Scientist: A proline flanked by two leucines marks the site on our target, a DUF4397 domain-containing protein.

The target sequence is: MLFRQNLPNLQSKIRFLYAIPSSPAVDIYLDGSLFVKDSPFSNISCYESVEPGTHELQLYITGTYVTPLFTRNIDILPDTSLTVNIVTSGGGISILVLNDVNVKGNMTLSFLRFINLSSNAPLMSLSLPNNIVLFDNVEYLETTGYLPLSPGIYNLKVTFSAIAGLEKYINERRLQNGRYYTIYIIGLLNRQPQIGYIMVEDGRD

The starting minibinder, 68 residues long, is: MEFTLKVEETEDGNSEIIIYKDKKNGKRVPLAPVTVKKDEDVEKYVEEIIEAFETLKKSGNDVKLRVE

Predicted starting complex, target first:
Amino acid sequence: MLFRQNLPNLQSKIRFLYAIPSSPAVDIYLDGSLFVKDSPFSNISCYESVEPGTHELQLYITGTYVTPLFTRNIDILPDTSLTVNIVTSGGGISILVLNDVNVKGNMTLSFLRFINLSSNAPLMSLSLPNNIVLFDNVEYLETTGYLPLSPGIYNLKVTFSAIAGLEKYINERRLQNGRYYTIYIIGLLNRQPQIGYIMVEDGRD
Amino acid sequence: MEFTLKVEETEDGNSEIIIYKDKKNGKRVPLAPVTVKKDEDVEKYVEEIIEAFETLKKSGNDVKLRVE
């Protein structure tokens, strides 16, 4: 005789970031059902609830449902939040799956993650204006962890390995108590769409 | 990434929680200072920070926190 434990919430959450530059918009299907419609480059969807387990991800050029551009199984653990980044790797479509965090009850710190999704950029570093390096030489598709920071308003600087004098700025970004953020660097260095950033809160919309 | 949490008393009787990012060369970068007033419960703040790091670990984030 087996009793099932009544857990308060076994569902998970998933969102998608479409980070392939210079490509048509896509429709994103999960288990054969349309999940995100008409996702252009740089779009990040809202979180949507999903059951734990194995799910089939398929991408189609928007408005088609004939031959998928990409098919991949994703394993989703219970009570997790995921950002699935749709990227290029090895000349084809790939994904970078990130576990997002939203820890209730922590009112003391904020947390920051830095992700390089710019396929032609060299290693990137993120620093404070006084040259304190927060993330050093981050590779394309490298999964960093979260860095603890005091809550506040930040001005941040992005620098590039072996490119002296090239600096990009991310200014006046508020990090709130008990919240988790990711900065994504997207786009192409010296080409269209030009390199830029997306900063989002993780684990909640 | 590896971190160390220390609690220090300040001159005015408050406590300061400092989280260091531990570098491979043995050096530490002080991050995220938190001042705790002397009439507040420092242990509660430390417990909250520990819980946050454990949740990060359970979510597949590569973090390790040592409490000094």

How do they meet?

Colleague: Every structure and outcome here is computed, and nothing about binding has been measured. The binder's strands cover the target's Leu147, Pro148 and Leu149, while its helix runs past the target's Thr108, Phe111 and Tyr146 toward Asn99. Each step modifies the best design so far, the incumbent.

Scientist: What happens with F3V, I49V and G60P?

Colleague: Computed binding goes down sharply, and the binder has no reliable placement. Its Phe3 originally rests on the target's Leu147 and Pro148, and its Ile49 on Thr108 and Leu109. Valines may leave gaps there, while proline may strain the loop at Gly60, but these effects cannot be separated.

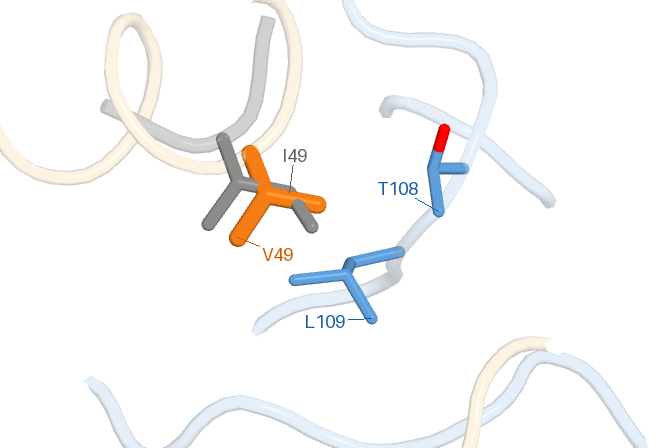
I49V near the target's Thr108 and Leu109, with the variant laid onto the earlier pose, the old side chain gray, the new one orange and target residues blue. Here and below, any dashes link polar atoms that lie close in one sampled model; the description keeps to bonds found in a majority of the models.

Scientist: And K21V alone, in the second strand?

Colleague: It is predicted to impair binding greatly. Lys21 hydrogen-bonds to the backbone of the target's Leu134 and lies against Leu147, whereas valine keeps no lasting contact. Other contacts shift too, with the binder's Met1 leaving the target. Valine probably lacks both the reach and the polar tip this spot suits.

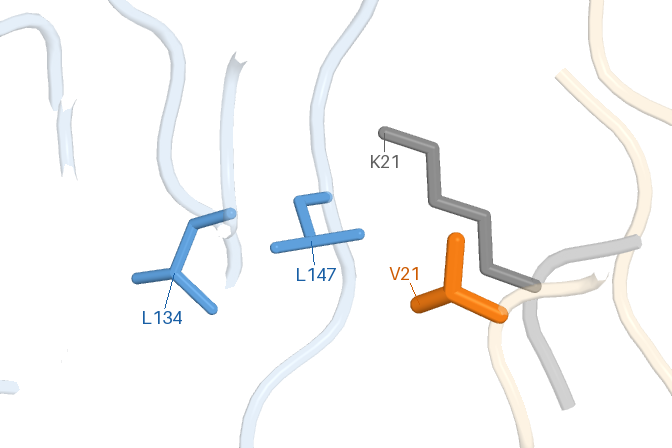
K21V beside the target's Leu134 and Leu147.

Scientist: What about I19V, N25S and N61Q?

Colleague: That design is superior by the score and becomes the incumbent. In a binder loop, Asn61 rests against the target's Tyr146; the longer Gln61 meets Gly145 and hydrogen-bonds to the Tyr146 backbone. Val19 loosens contact with the target's Leu109 and Pro148, and position 25 stays off the interface. The new bond may help, though it is not tested alone.

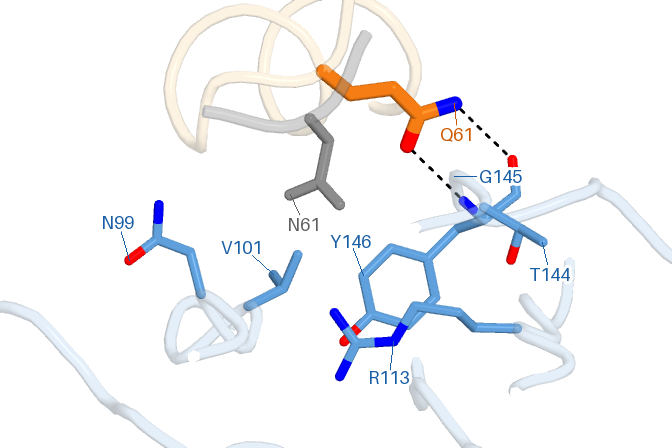
N61Q with target residues including Gly145 and Tyr146.

Scientist: From there, what do V19I, L56I and Q61T do?

Colleague: Computed binding goes down. Ile19 regains the target's Leu109, Ile56 keeps Phe111 and Tyr146 while adding Tyr180, and Thr61 preserves the backbone bond. The contacts do not explain the decline.

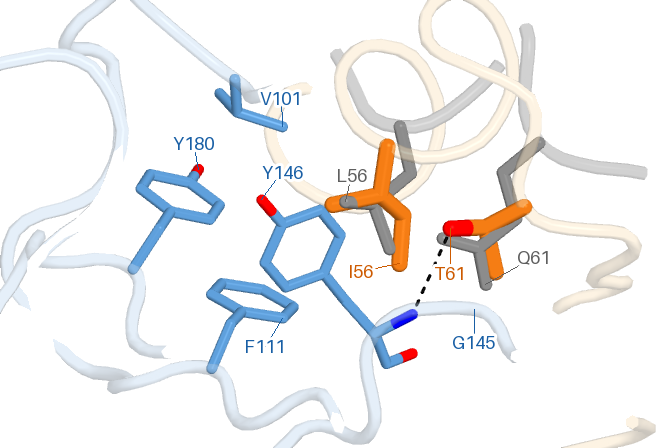
L56I and Q61T among the target's Phe111, Gly145, Tyr146 and Tyr180.

Scientist: How does the step with K21R, E48S and A52L fare?

Colleague: It is far inferior by the score, with no trustworthy arrangement of the complex. In the incumbent, Lys21 only grazes the target, Glu48 hydrogen-bonds to the target's Thr108, and Ala52 sits against its Phe111. Leucine might crowd that ring, although either accompanying replacement could be responsible.

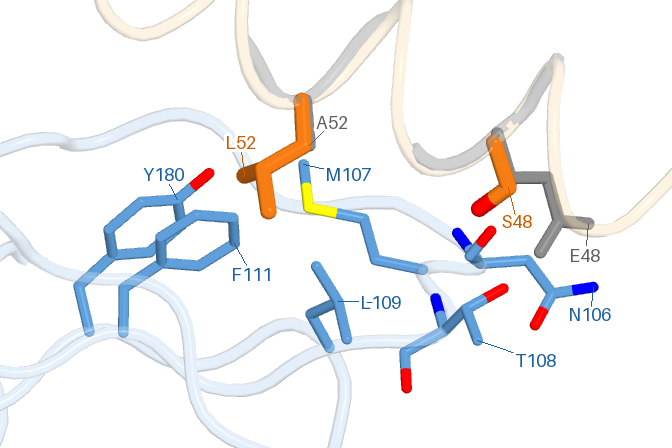
A52L and E48S, laid onto the earlier pose, near the target's Asn106, Thr108 and Phe111.

Scientist: What does E48M do by itself?

Colleague: It is predicted to impair binding severely, leaving the binder's position uncertain. Methionine exchanges a charged group on the helix for a nonpolar one, ill suited to the hydrogen bond with the target's Thr108. That does not tell us whether losing glutamate or introducing methionine matters more.

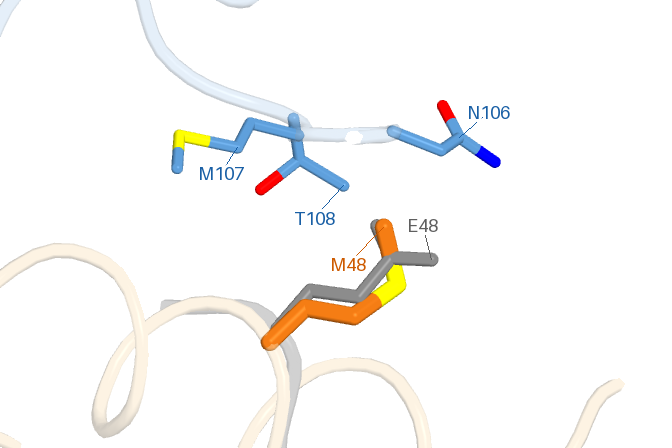
E48M beside the target's Asn106, Met107 and Thr108.

Scientist: And L56F, farther along the helix?

Colleague: Computed binding falls steeply. Leu56 touches both Phe111 and Tyr146 on the target, but phenylalanine keeps only Tyr146. Its broad, rigid ring presumably fits this aromatic patch less well than leucine does.

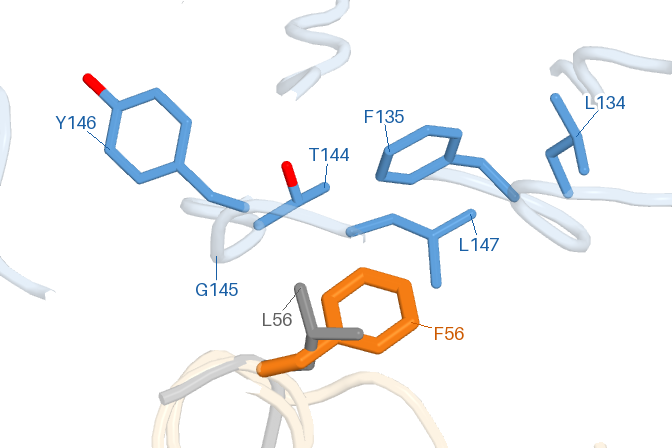
L56F, with the old binder laid onto the new pose, near the target's Gly145, Tyr146 and Leu147.

Scientist: What comes of V29L, E43Q and E48G?

Colleague: Predicted binding is about unchanged, so the incumbent stays. Leu29, in the third strand, settles against the target's Ile132, which valine only brushes. Position 43 makes no lasting contact either way. Gly48 gives up the bond to the target's Thr108, so that bond appears dispensable, or Leu29 compensates for it.

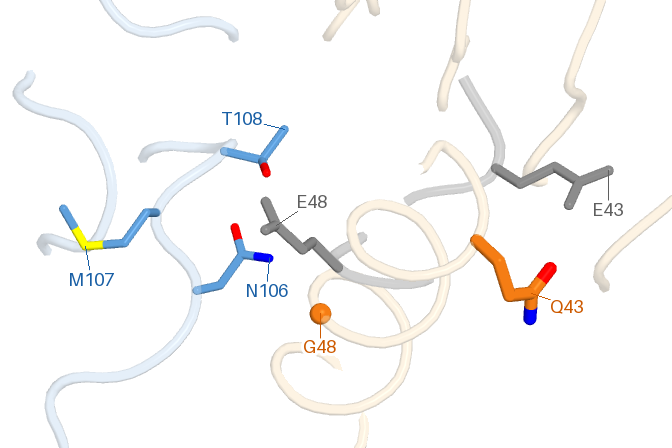
E48G and E43Q with the target's Asn106, Met107 and Thr108.

Scientist: How about S59N, at the end of the helix?

Colleague: This replacement is predicted to improve binding and is carried forward. The incumbent's Ser59 hardly reaches the target's Asn99 and Val101. Asparagine lies against both and hydrogen-bonds to the Asn99 backbone, suggesting that a slightly longer polar side chain bridges the gap.

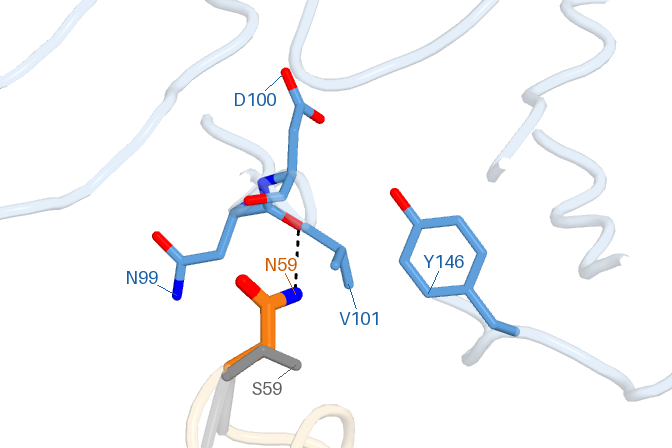
S59N near the target's Asn99, Asp100 and Val101.

Scientist: What follows from M1E, A32L and Y45L?

Colleague: The result is much inferior by the score. Glu1 loses methionine's contact with the target's Gly145, Leu32 meets Ser150 instead of Leu149, and Leu45 only skims Thr108, where tyrosine rests firmly. Added charge, extra bulk on the strand and a missing ring on the helix could each contribute. A new backbone bond from the binder's Glu48 to the target's Asn106 does not make up the difference.

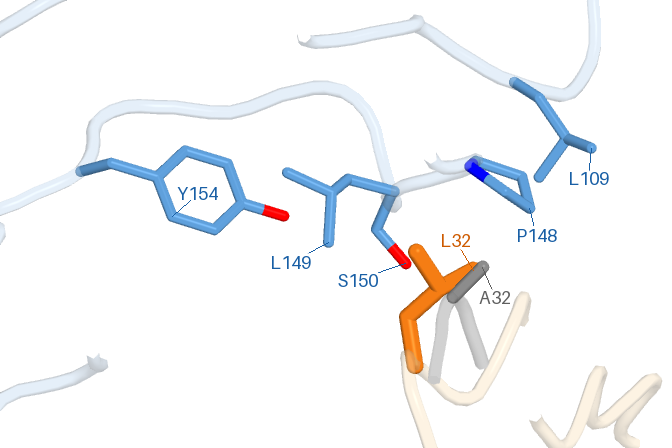
A32L beside the target's Pro148, Leu149 and Ser150.

Scientist: And M1F, N59L and Q61G?

Colleague: Together they are predicted to impair binding heavily. Phe1 extends beyond the target's Gly145 to Phe135 and Leu147. However, Leu59 retains only Val101, and Gly61 loses steady contact, so the bonds to the target's Asn99 and Tyr146 backbones both disappear. Extra nonpolar contact seems a poor exchange for them.

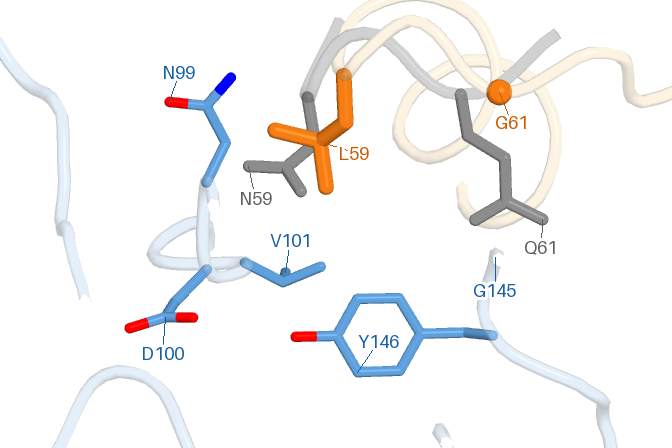
N59L and Q61G with the target's Asn99, Val101, Gly145 and Tyr146.

Scientist: What about Y45L, A52K and L56N, all on the helix?

Colleague: Computed binding goes far down, and no dependable docking emerges. The original side chains cover the target's Thr108, Asn106, Phe111, Tyr146 and Tyr180. Putting charged lysine and polar asparagine against the aromatic rings probably costs them their water without supplying good partners.

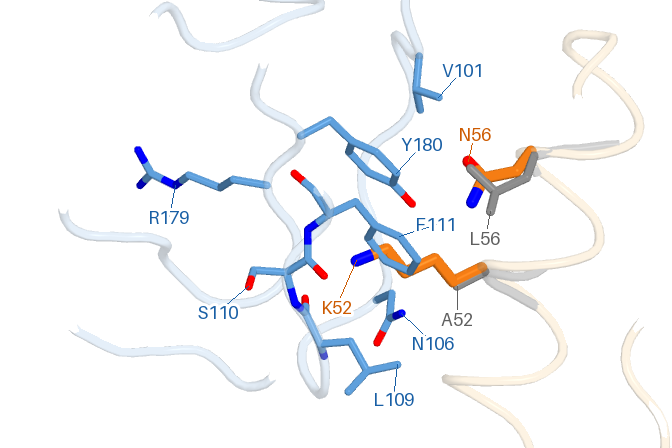
A52K and L56N, laid onto the earlier pose, near the target's Asn106, Phe111 and Tyr180.

Scientist: How do L56A, N59H and R66K compare?

Colleague: They are greatly inferior by the score, and the binding geometry is unresolved. Alanine would withdraw most of Leu56 from the target's aromatic patch, and histidine may not reproduce the bond to its Asn99. The binder's Arg66 has no stable target contact, making it a less likely cause.

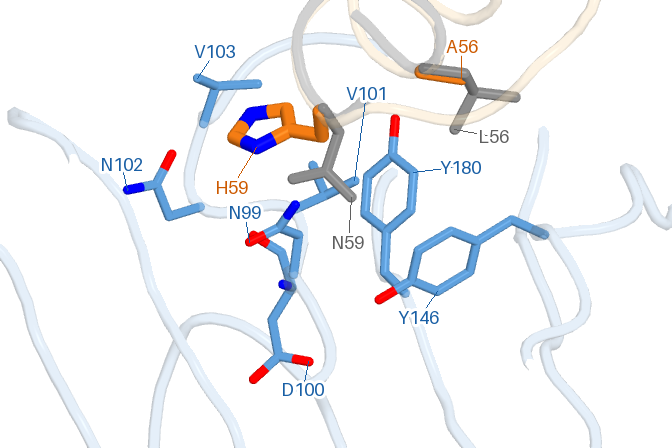
N59H and L56A, laid onto the earlier pose, near the target's Asn99, Val101, Tyr146 and Tyr180.

Scientist: What is the effect of A32N, A52H and N59W?

Colleague: This step is predicted to impair binding markedly, with no convincing fit. All three side chains grow where the incumbent already meets the target, at Leu149, Phe111 and Asn99 respectively. Crowding is plausible, but no single replacement can be blamed.

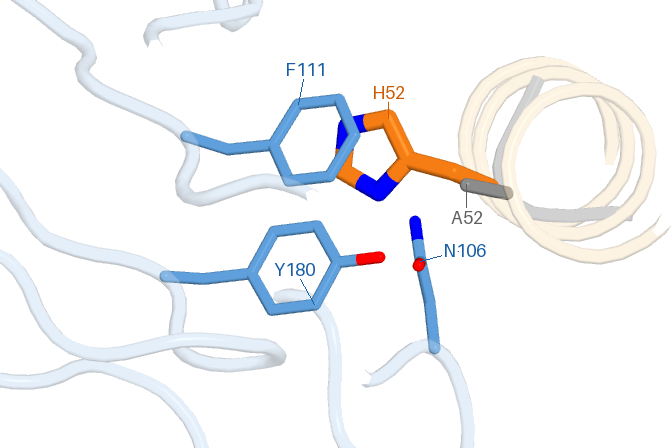
A52H, laid onto the earlier pose, beside the target's Asn106, Phe111 and Tyr180.

Scientist: And F3I, L31Q and Y45M?

Colleague: Computed binding drops a long way. Ile3 keeps the target's Pro148 but loses Leu147, and polar Gln31 only grazes that leucine, which Leu31 covers. Met45 still reaches the target's Thr108, while the binder's Met1, Ala32 and Asn59 each shed contact. Uncovering the nonpolar strand may loosen the wider interface.

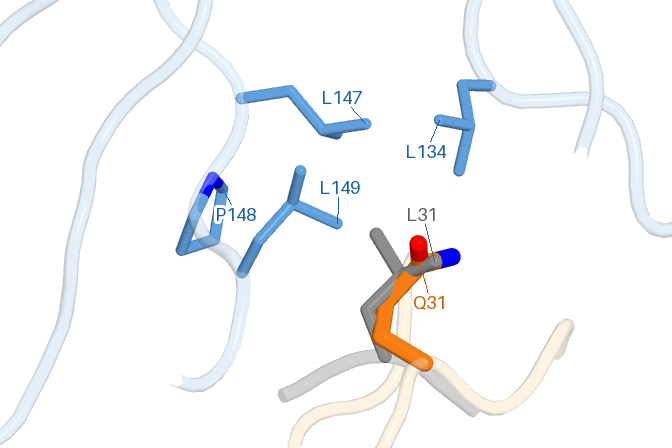
L31Q among the target's Leu134, Leu147, Pro148 and Leu149.

Scientist: What happens with E9K, P33I and V46I?

Colleague: Computed binding goes up, making this the incumbent. Ile33 keeps proline's backbone hydrogen bond to the target's Ser150, and positions 9 and 46 remain without steady target contact. Nearby, the binder's Leu31 gains the target's Pro148 and Leu149. Removing proline might let the third strand settle closer, though the other replacements could act through the fold.

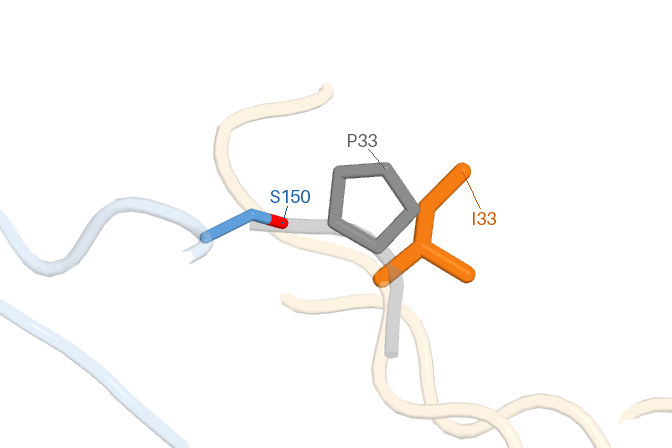
P33I beside the target's Ser150.

Scientist: How about Y45E, T55Y and N59R?

Colleague: That combination is far inferior by the score. Glu45 scarcely meets the target's Thr108, while Tyr55 adds Val103 to threonine's contact with Val101. Arg59 bonds to the backbone of the target's Asp79 instead of Asn99. The new contacts apparently cannot offset what Tyr45 and Asn59 provide.

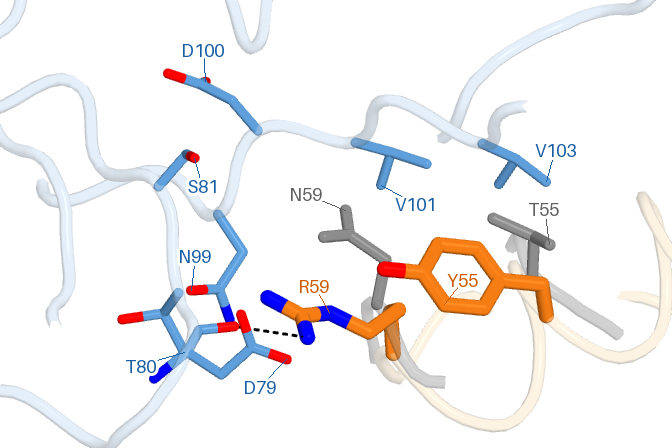
N59R and T55Y with the target's Asp79, Asn99, Val101 and Val103.

Scientist: Which design is best overall?

Colleague: The one carrying E9K, I19V, N25S, P33I, V46I, S59N and N61Q. It is far superior to the start by the score, and its interface is predicted with confidence.

Its sequence is: MEFTLKVEKTEDGNSEIIVYKDKKSGKRVPLAIVTVKKDEDVEKYIEEIIEAFETLKKNGQDVKLRVE

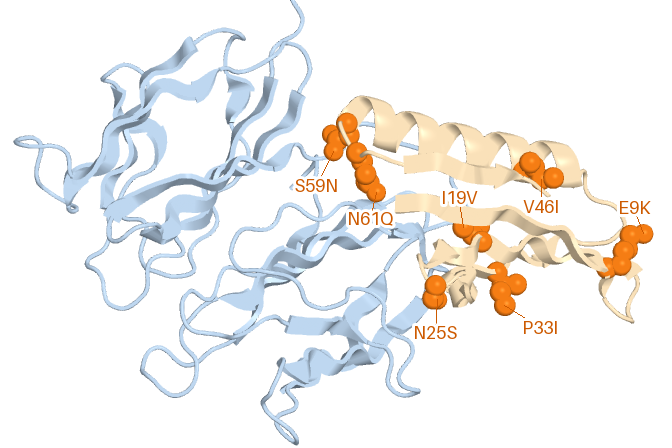
The whole final complex, with the target pale blue, the binder pale orange and side chains that differ from the start as orange spheres.

Scientist: So what does this target want from a binder?

Colleague: The predictions favor nonpolar cover for the target's Leu147 to Leu149, supplied by the binder's Phe3, Leu31, Ala32 and Phe53. On the helix, they favor Tyr45 and Ile49 against the target's Thr108 and Leu109, a small Ala52 against Phe111, and Leu56 across Phe111 and Tyr146.

Around that core, they favor hydrogen bonds to the target's backbone: from the binder's long Lys21 to Leu134, and from its amide-bearing Asn59 and Gln61 to Asn99 and Tyr146. The binder's Ile33 adds a bond from its own backbone to the target's Ser150.

Single replacements argue against valine at binder position 21, methionine at 48 and phenylalanine at 56. Less certainly, since the replacements come in groups, the predictions also disfavor enlarging Ala32 or Ala52, shrinking Phe3 or Tyr45, making positions 31 or 56 polar, and trading Asn59 for something bulkier.